The target was a DUF7344 domain-containing protein: MSDDVLLGSGFGIKGEKYDDEAVENRLDTVFEMLADHQRRYVLRYLRETDDGIGSFDDLVKYIVAHDPESGNTERVVIRLYHTTLPKLEAAQFLTYDSGSGTVRYRSNPVVEELLDCVAYVE

The starting design was an 88-residue minibinder: NKFSKKDSRIRMLAWYLRSAQRVVETAGAEERKELLKNVAKILKIFNVASDHYPEEIRELIEEAESFKSTDKEEIIEFLEKIIKALGI

Modelled complex:
Amino acid sequence: MSDDVLLGSGFGIKGEKYDDEAVENRLDTVFEMLADHQRRYVLRYLRETDDGIGSFDDLVKYIVAHDPESGNTERVVIRLYHTTLPKLEAAQFLTYDSGSGTVRYRSNPVVEELLDCVAYVE
Amino acid sequence: NKFSKKDSRIRMLAWYLRSAQRVVETAGAEERKELLKNVAKILKIFNVASDHYPEEIRELIEEAESFKSTDKEEIIEFLEKIIKALGI
Repeated sequence: MSDDVLLGSGFGIKGEKYDDEAVENRLDTVFEMLADHQRRYVLRYLRETDDGIGSFDDLVKYIVAHDPESGNTERVVIRLYHTTLPKLEAAQFLTYDSGSGTVRYRSNPVVEELLDCVAYVE
Repeated sequence: NKFSKKDSRIRMLAWYLRSAQRVVETAGAEERKELLKNVAKILKIFNVASDHYPEEIRELIEEAESFKSTDKEEIIEFLEKIIKALGI
């Protein structure tokens, strides 16, 4: 991750008011979201799709197959539906349409850089 | 509040650095080099978000970027040095 990505939004250098606290709060949210294994695998999967779109069912399959800490399919389904997707949506890393079962990734350069770093250790 | 947010960053860094130590045990020399580059990257992101971490953290980032050895034990010891400096 380059310093330019983090700092370009921070100071009111060009008269735009992205203060340091707002940048730090967003970065804290990114770290908080990526601290959970299932949240990391959801974002990793969606990033790998061609259009950033995946289905709930495909996410379950991916997590069961790739996340060594996932537990069984039933546990993954419950956590994904009740906790993981809601938290990621509230933090604006994706949108989830429960009617269609469609999940759409909202790209973020800091998230993508951190996911790249984390891939080397999991 | 500020305590819980710092906890999340610290917990992720602790998890990352301990995971890196485990990977080093089985990684090849090129993989260990790439791992240290990624350690430097995540420390840079952490330092920008930090509450004015000391000069020691900046020095550790520079050391990670320029780390010459691919020796397994030297890298594990370096990662432990980072862990101790962060207080985790």

All structures and binding effects described here were computed rather than measured.

## Candidate 1

Bearing K to R at position 5 and A to R at position 49, the binder was predicted to bind with about the same strength. Its position 5, in helix 1, lost contact with target D28, while loop position 49 shifted from target L27 to E24. Binder R9 gained a salt bridge to that glutamate, and binder D51 no longer lay near its like charge. Gains and losses may have cancelled, and the starting design was kept.

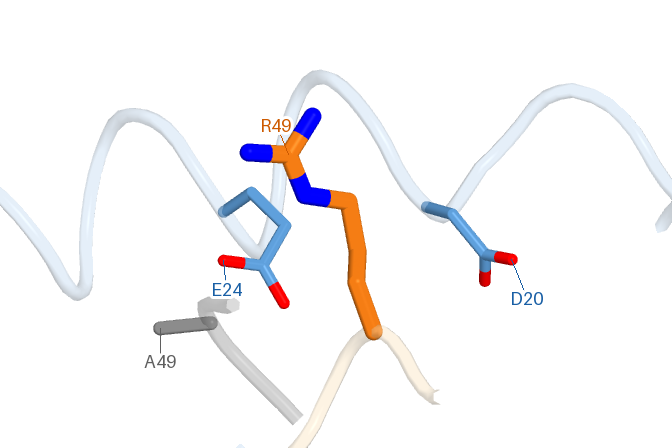
A to R at position 49 near target D20 and E24, with the old binder overlaid on the new pose (old side chain gray, new orange, target residues blue). Dashes in these pictures mark polar contacts in a single prediction; the text follows the consensus of the predictions, so the two can differ.

## Candidate 2

The variant with Y to S at position 16 and K to R at position 41 was expected to bind far more weakly than the best design so far. Binder Y16 had rested against target C117, V118 and V121, and binder K41 had paired with target E113. The variant could not be placed reliably, but serine was plausibly too small to cover that nonpolar patch.

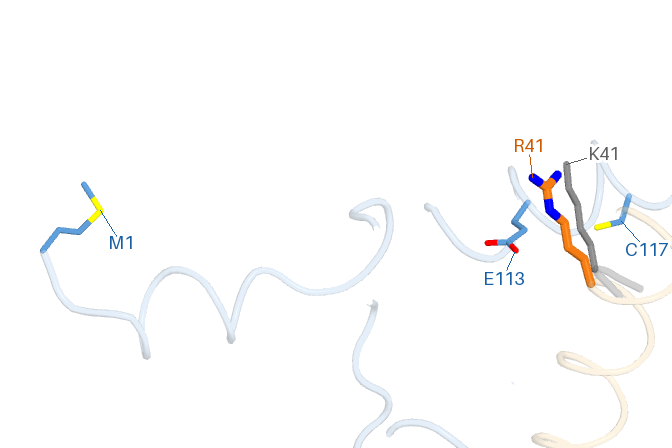
K to R at position 41, with target M1, E113 and C117.

## Candidate 3

Next came W to E at position 15 and A to H at position 49, which greatly worsened predicted binding. Binder W15 had spanned target R40, V118, V121 and E122, whereas glutamate only grazed target H37 and R40. The histidine touched target V23 and L27, apparently too little to offset the loss of the broad indole ring.

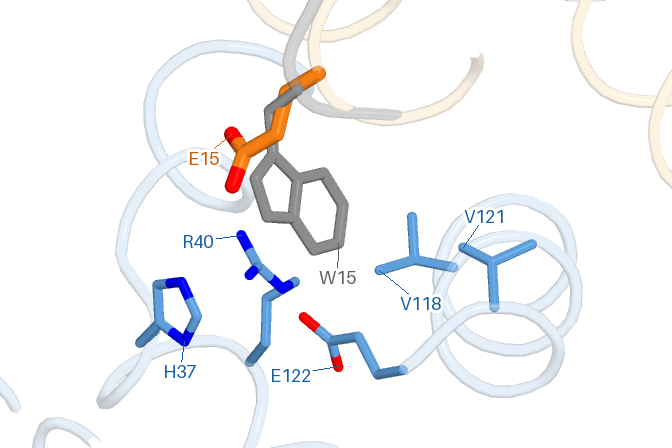
W to E at position 15, with target H37, R40, V118, V121 and E122.

## Candidate 4

Here S to L at position 19 and N to M at position 38 lowered predicted binding. Both positions kept their target partners, V121 for the leucine and C117 and Y120 for the methionine. Binder W15, however, lost target V121, so the larger side chains may have disturbed the neighboring fit.

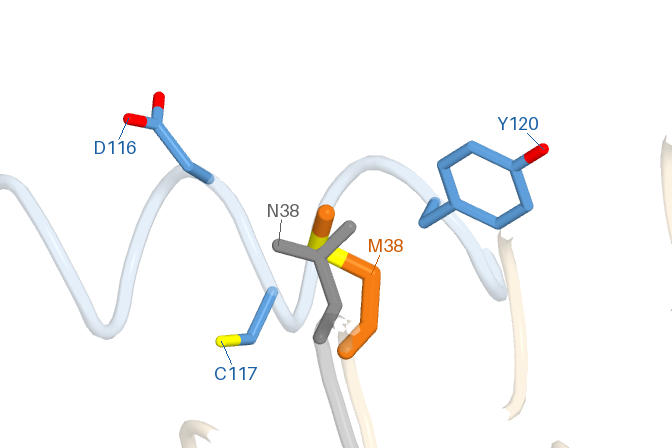
N to M at position 38, with target D116, C117 and Y120.

## Candidate 5

With L to F at position 35 and I to E at position 45, the binder was predicted to bind far less strongly. In helix 2, binder L35 had only brushed target Y120 and V121, but binder I45 had nestled against target F31, E113 and L114. No dependable complex emerged. Placing a carboxylate on a largely hydrophobic surface, beside another glutamate, was a likely cost.

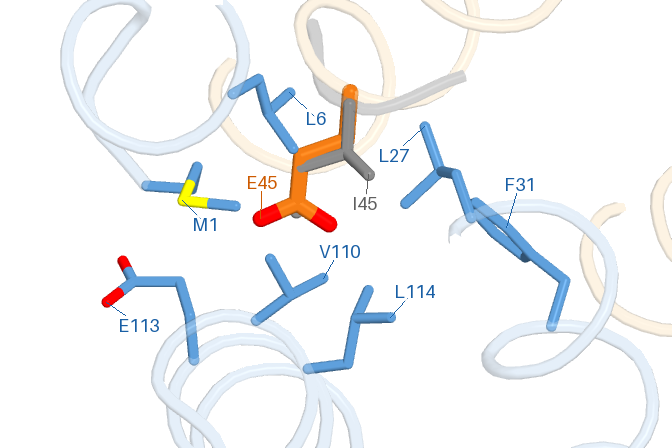
I to E at position 45, overlaid on the earlier pose, with target residues including F31, E113 and L114.

## Candidate 6

A variant carrying E to N at position 34 and I to K at position 45 was expected to bind much more weakly than the best design so far. Binder E34 had lain against target Y120, and the new contacts were uncertain. Since both charges fared poorly at position 45, the site probably needed a nonpolar side chain, although neither edit was tested alone.

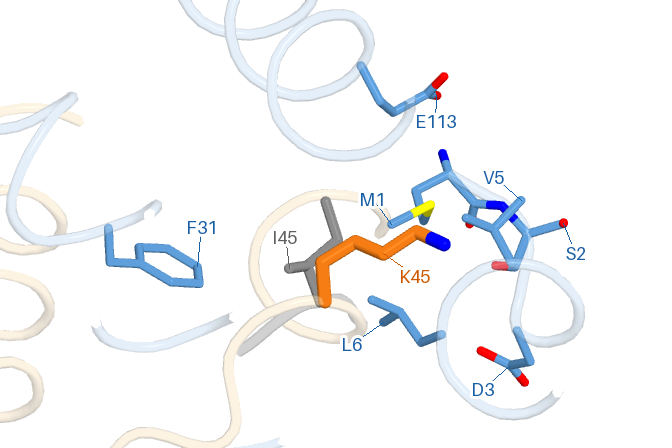
I to K at position 45, overlaid on the earlier pose, with target residues including L6, F31 and E113.

## Candidate 7

This candidate combined W to S at position 15 and A to F at position 49, which sharply worsened computed binding. Serine held none of the tryptophan's contacts. The phenylalanine kept target L27 and added F31, yet the result again suggested that extra loop packing could not replace binder W15.

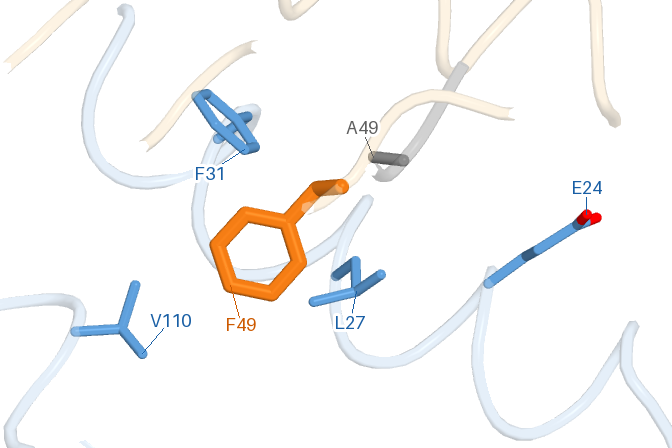
A to F at position 49, with target E24, L27, F31 and V110.

## Candidate 8

Here A to M at position 20 and V to F at position 23 reduced modelled binding. Where alanine had skimmed target V121, methionine pressed against both Y120 and V121, and binder position 23 switched from target V121 to Y120. Binder Y16 meanwhile lost its hold on target C117 and V121. The added bulk may have displaced a more useful contact.

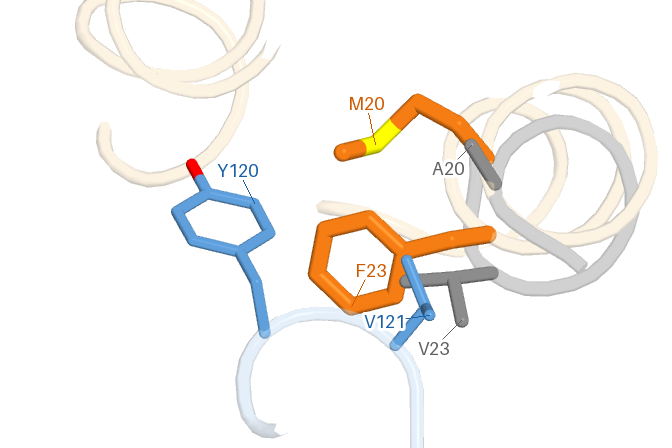
V to F at position 23 and A to M at position 20, with target Y120 and V121.

## Candidate 9

Bearing S to K at position 8 and V to L at position 48, the binder was predicted to bind more strongly. Lysine, like serine, lay against target E32, where a positive charge was a reasonable match. Valine had scarcely reached target E24, but the longer leucine met target D3, L6 and L7, plausibly burying more hydrophobic surface. Binder R9 also gained a salt bridge to target E24, and binder A49 moved from target L27 to V23 and E24. Both edits were carried forward in the best design so far.

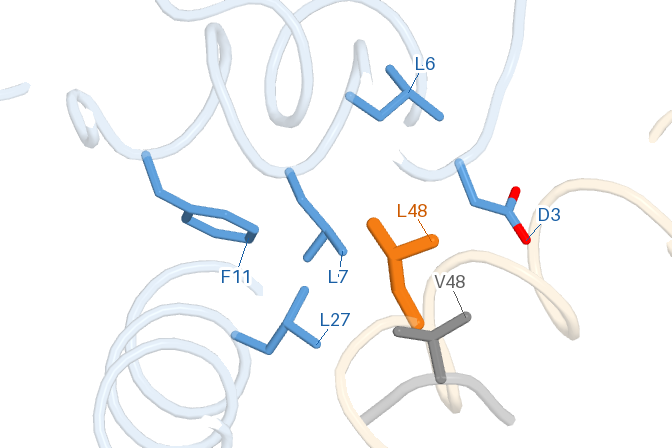
V to L at position 48, with target D3, L6, L7, F11 and L27.

## Candidate 10

The variant with K to N at position 8 and L to V at position 48 was expected to bind far more weakly than the best design so far. Asparagine still touched target E32, but valine traded target D3, L6 and L7 for F11, and binder K41 lost its salt bridge to target E113. This supported the previous pair of edits without separating their contributions.

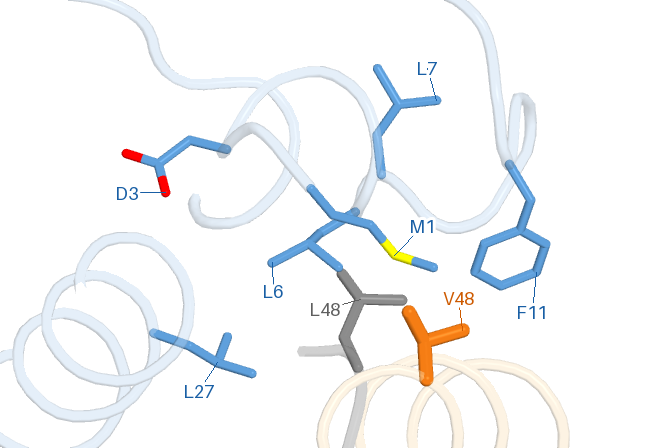
L to V at position 48, with target residues including D3, L6, L7 and F11.

## Candidate 11

Next were N to I at position 38 and A to L at position 49, which greatly worsened predicted binding. Isoleucine kept target C117 and Y120, while position 49 left target V23 and E24 for L27. Binder L48 lost target D3 and L7, and binder W15 lost target R40, suggesting that the interface had shifted to accommodate the edits.

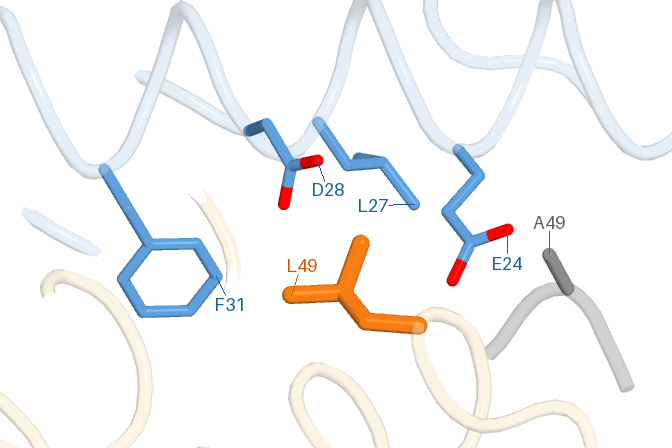
A to L at position 49, with the old binder overlaid on the new pose near target E24, L27, D28 and F31.

## Candidate 12

Here Y to W at position 16 and A to G at position 49 lowered computed binding. Tryptophan preserved the tyrosine's hydrogen bond to the backbone of target C117 but lost V118, and neighboring binder W15 lost target R40 and E122. Glycine made only glancing contact with target V23, E24 and L27. An oversized ring or a more flexible loop could have been responsible.

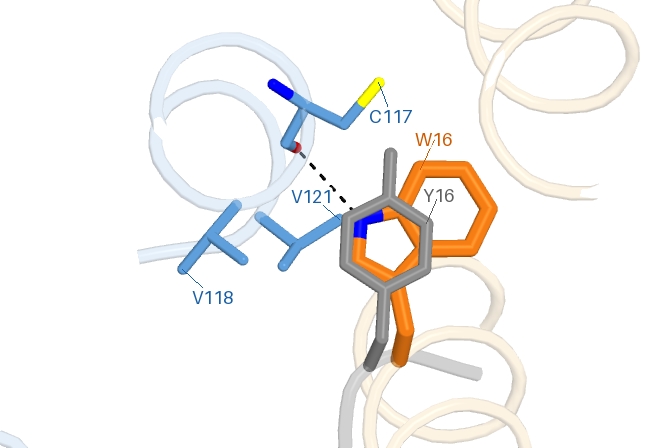
Y to W at position 16, with target C117, V118 and V121.

## Candidate 13

With M to F at position 12 and W to G at position 15, the binder was predicted to bind far less strongly. Phenylalanine retained target F31 and L34 and exchanged A35 for V118. Glycine, lacking a side chain, made no lasting contact. Every candidate that removed binder W15 had fallen steeply, which pointed to that ring as an anchor.

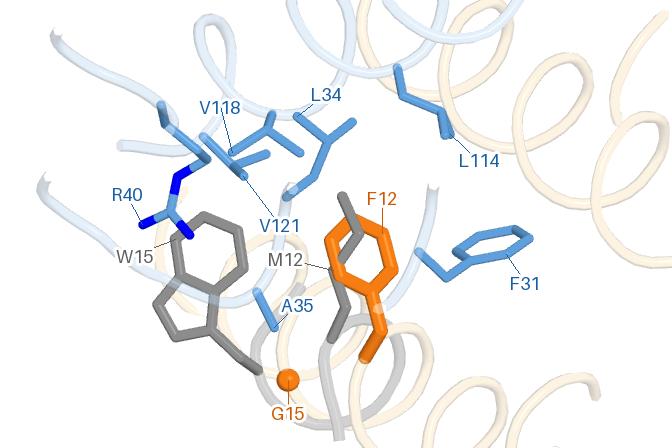
M to F at position 12 and W to G at position 15, with target residues including F31, L34, R40 and V118.

## Candidate 14

A variant carrying R to Q at position 9 and Y to K at position 16 was expected to bind much more weakly than the best design so far. Binder R9 had formed salt bridges with target E24 and D28 while lying along L27 and F31. The variant's placement was uncertain, but neutral glutamine could not supply those ion pairs, and lysine probably suited the tyrosine's nonpolar site poorly.

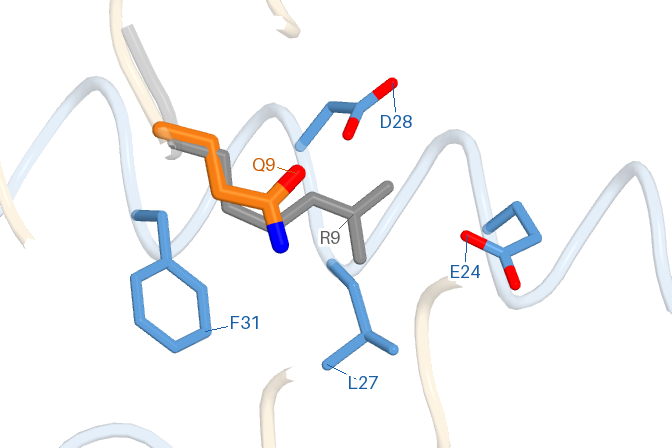
R to Q at position 9, overlaid on the earlier pose, with target E24, L27, D28 and F31.

## Candidate 15

This candidate paired K to R at position 8 with A to M at position 20, which worsened predicted binding. Arginine added a salt bridge to target E32, and methionine made fuller contact with target V121. However, binder Y16 lost target C117, and binder E34 lost target Y120. As in candidate 8, the methionine may have crowded the packing nearby.

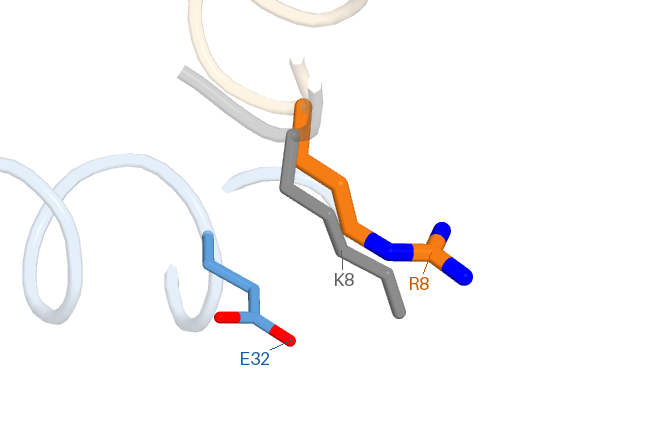
K to R at position 8, with target E32.

## Candidate 16

Here Y to F at position 16 and N to K at position 38 raised predicted binding. Phenylalanine kept target C117, V118 and V121 without the tyrosine's hydrogen bond, so the ring appeared to matter more than the hydroxyl. Lysine kept target C117 and Y120, and binder R9 lost its salt bridge to target E24. These contacts did not explain the gain, although added positive charge may have suited the acidic target. Both edits were kept.

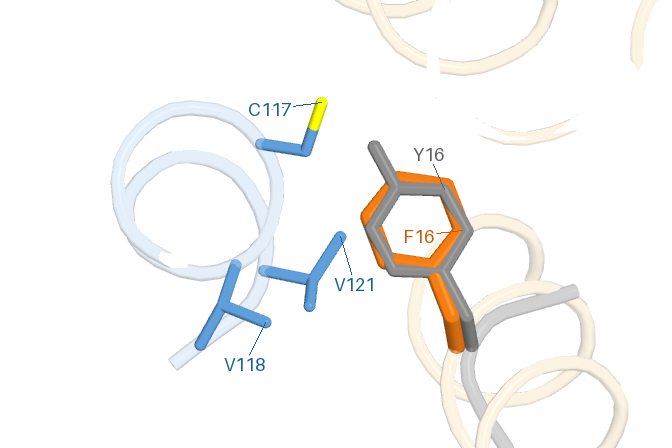
Y to F at position 16, with target C117, V118 and V121.

## The final design

Candidate 16 was the best overall and was predicted to bind far more strongly than the starting design. It carried S to K at position 8, Y to F at position 16, N to K at position 38 and V to L at position 48.

Its sequence was: NKFSKKDKRIRMLAWFLRSAQRVVETAGAEERKELLKKVAKILKIFNLASDHYPEEIRELIEEAESFKSTDKEEIIEFLEKIIKALGI

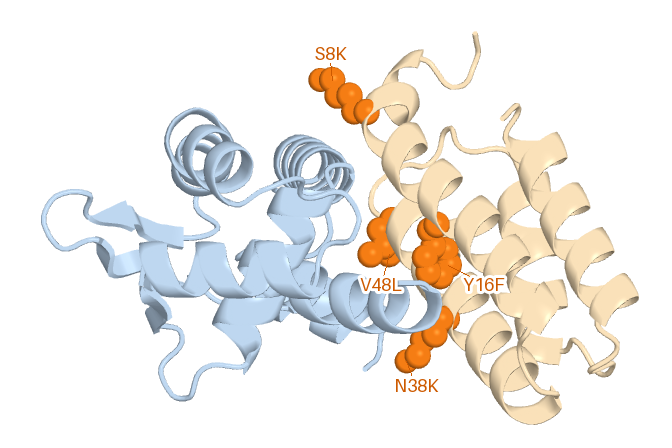
The final complex, with the target pale blue, the binder pale orange and side chains that differ from the start as orange spheres.

Because edits came in pairs, preferences at single positions remained inferences. In binder helix 1, the predictions favored tryptophan at 15 and a phenylalanine-sized ring at 16 over target V118 and V121, supported by methionine at 12 against target F31 and L34. Further along the binder, they favored nonpolar isoleucine at 45 against target F31 and L114, and a leucine at 48 long enough to reach target L6 and L7.

Around this core, the predictions favored positive side chains on the binder: K8 near target E32, R9 paired with target D28, K38 along target Y120, and K41 paired with target E113. They disfavored designs that lost the ring at binder position 15 or 16, put a charge at 45, or added hydrophobic bulk at 19, 20, 23 or 38.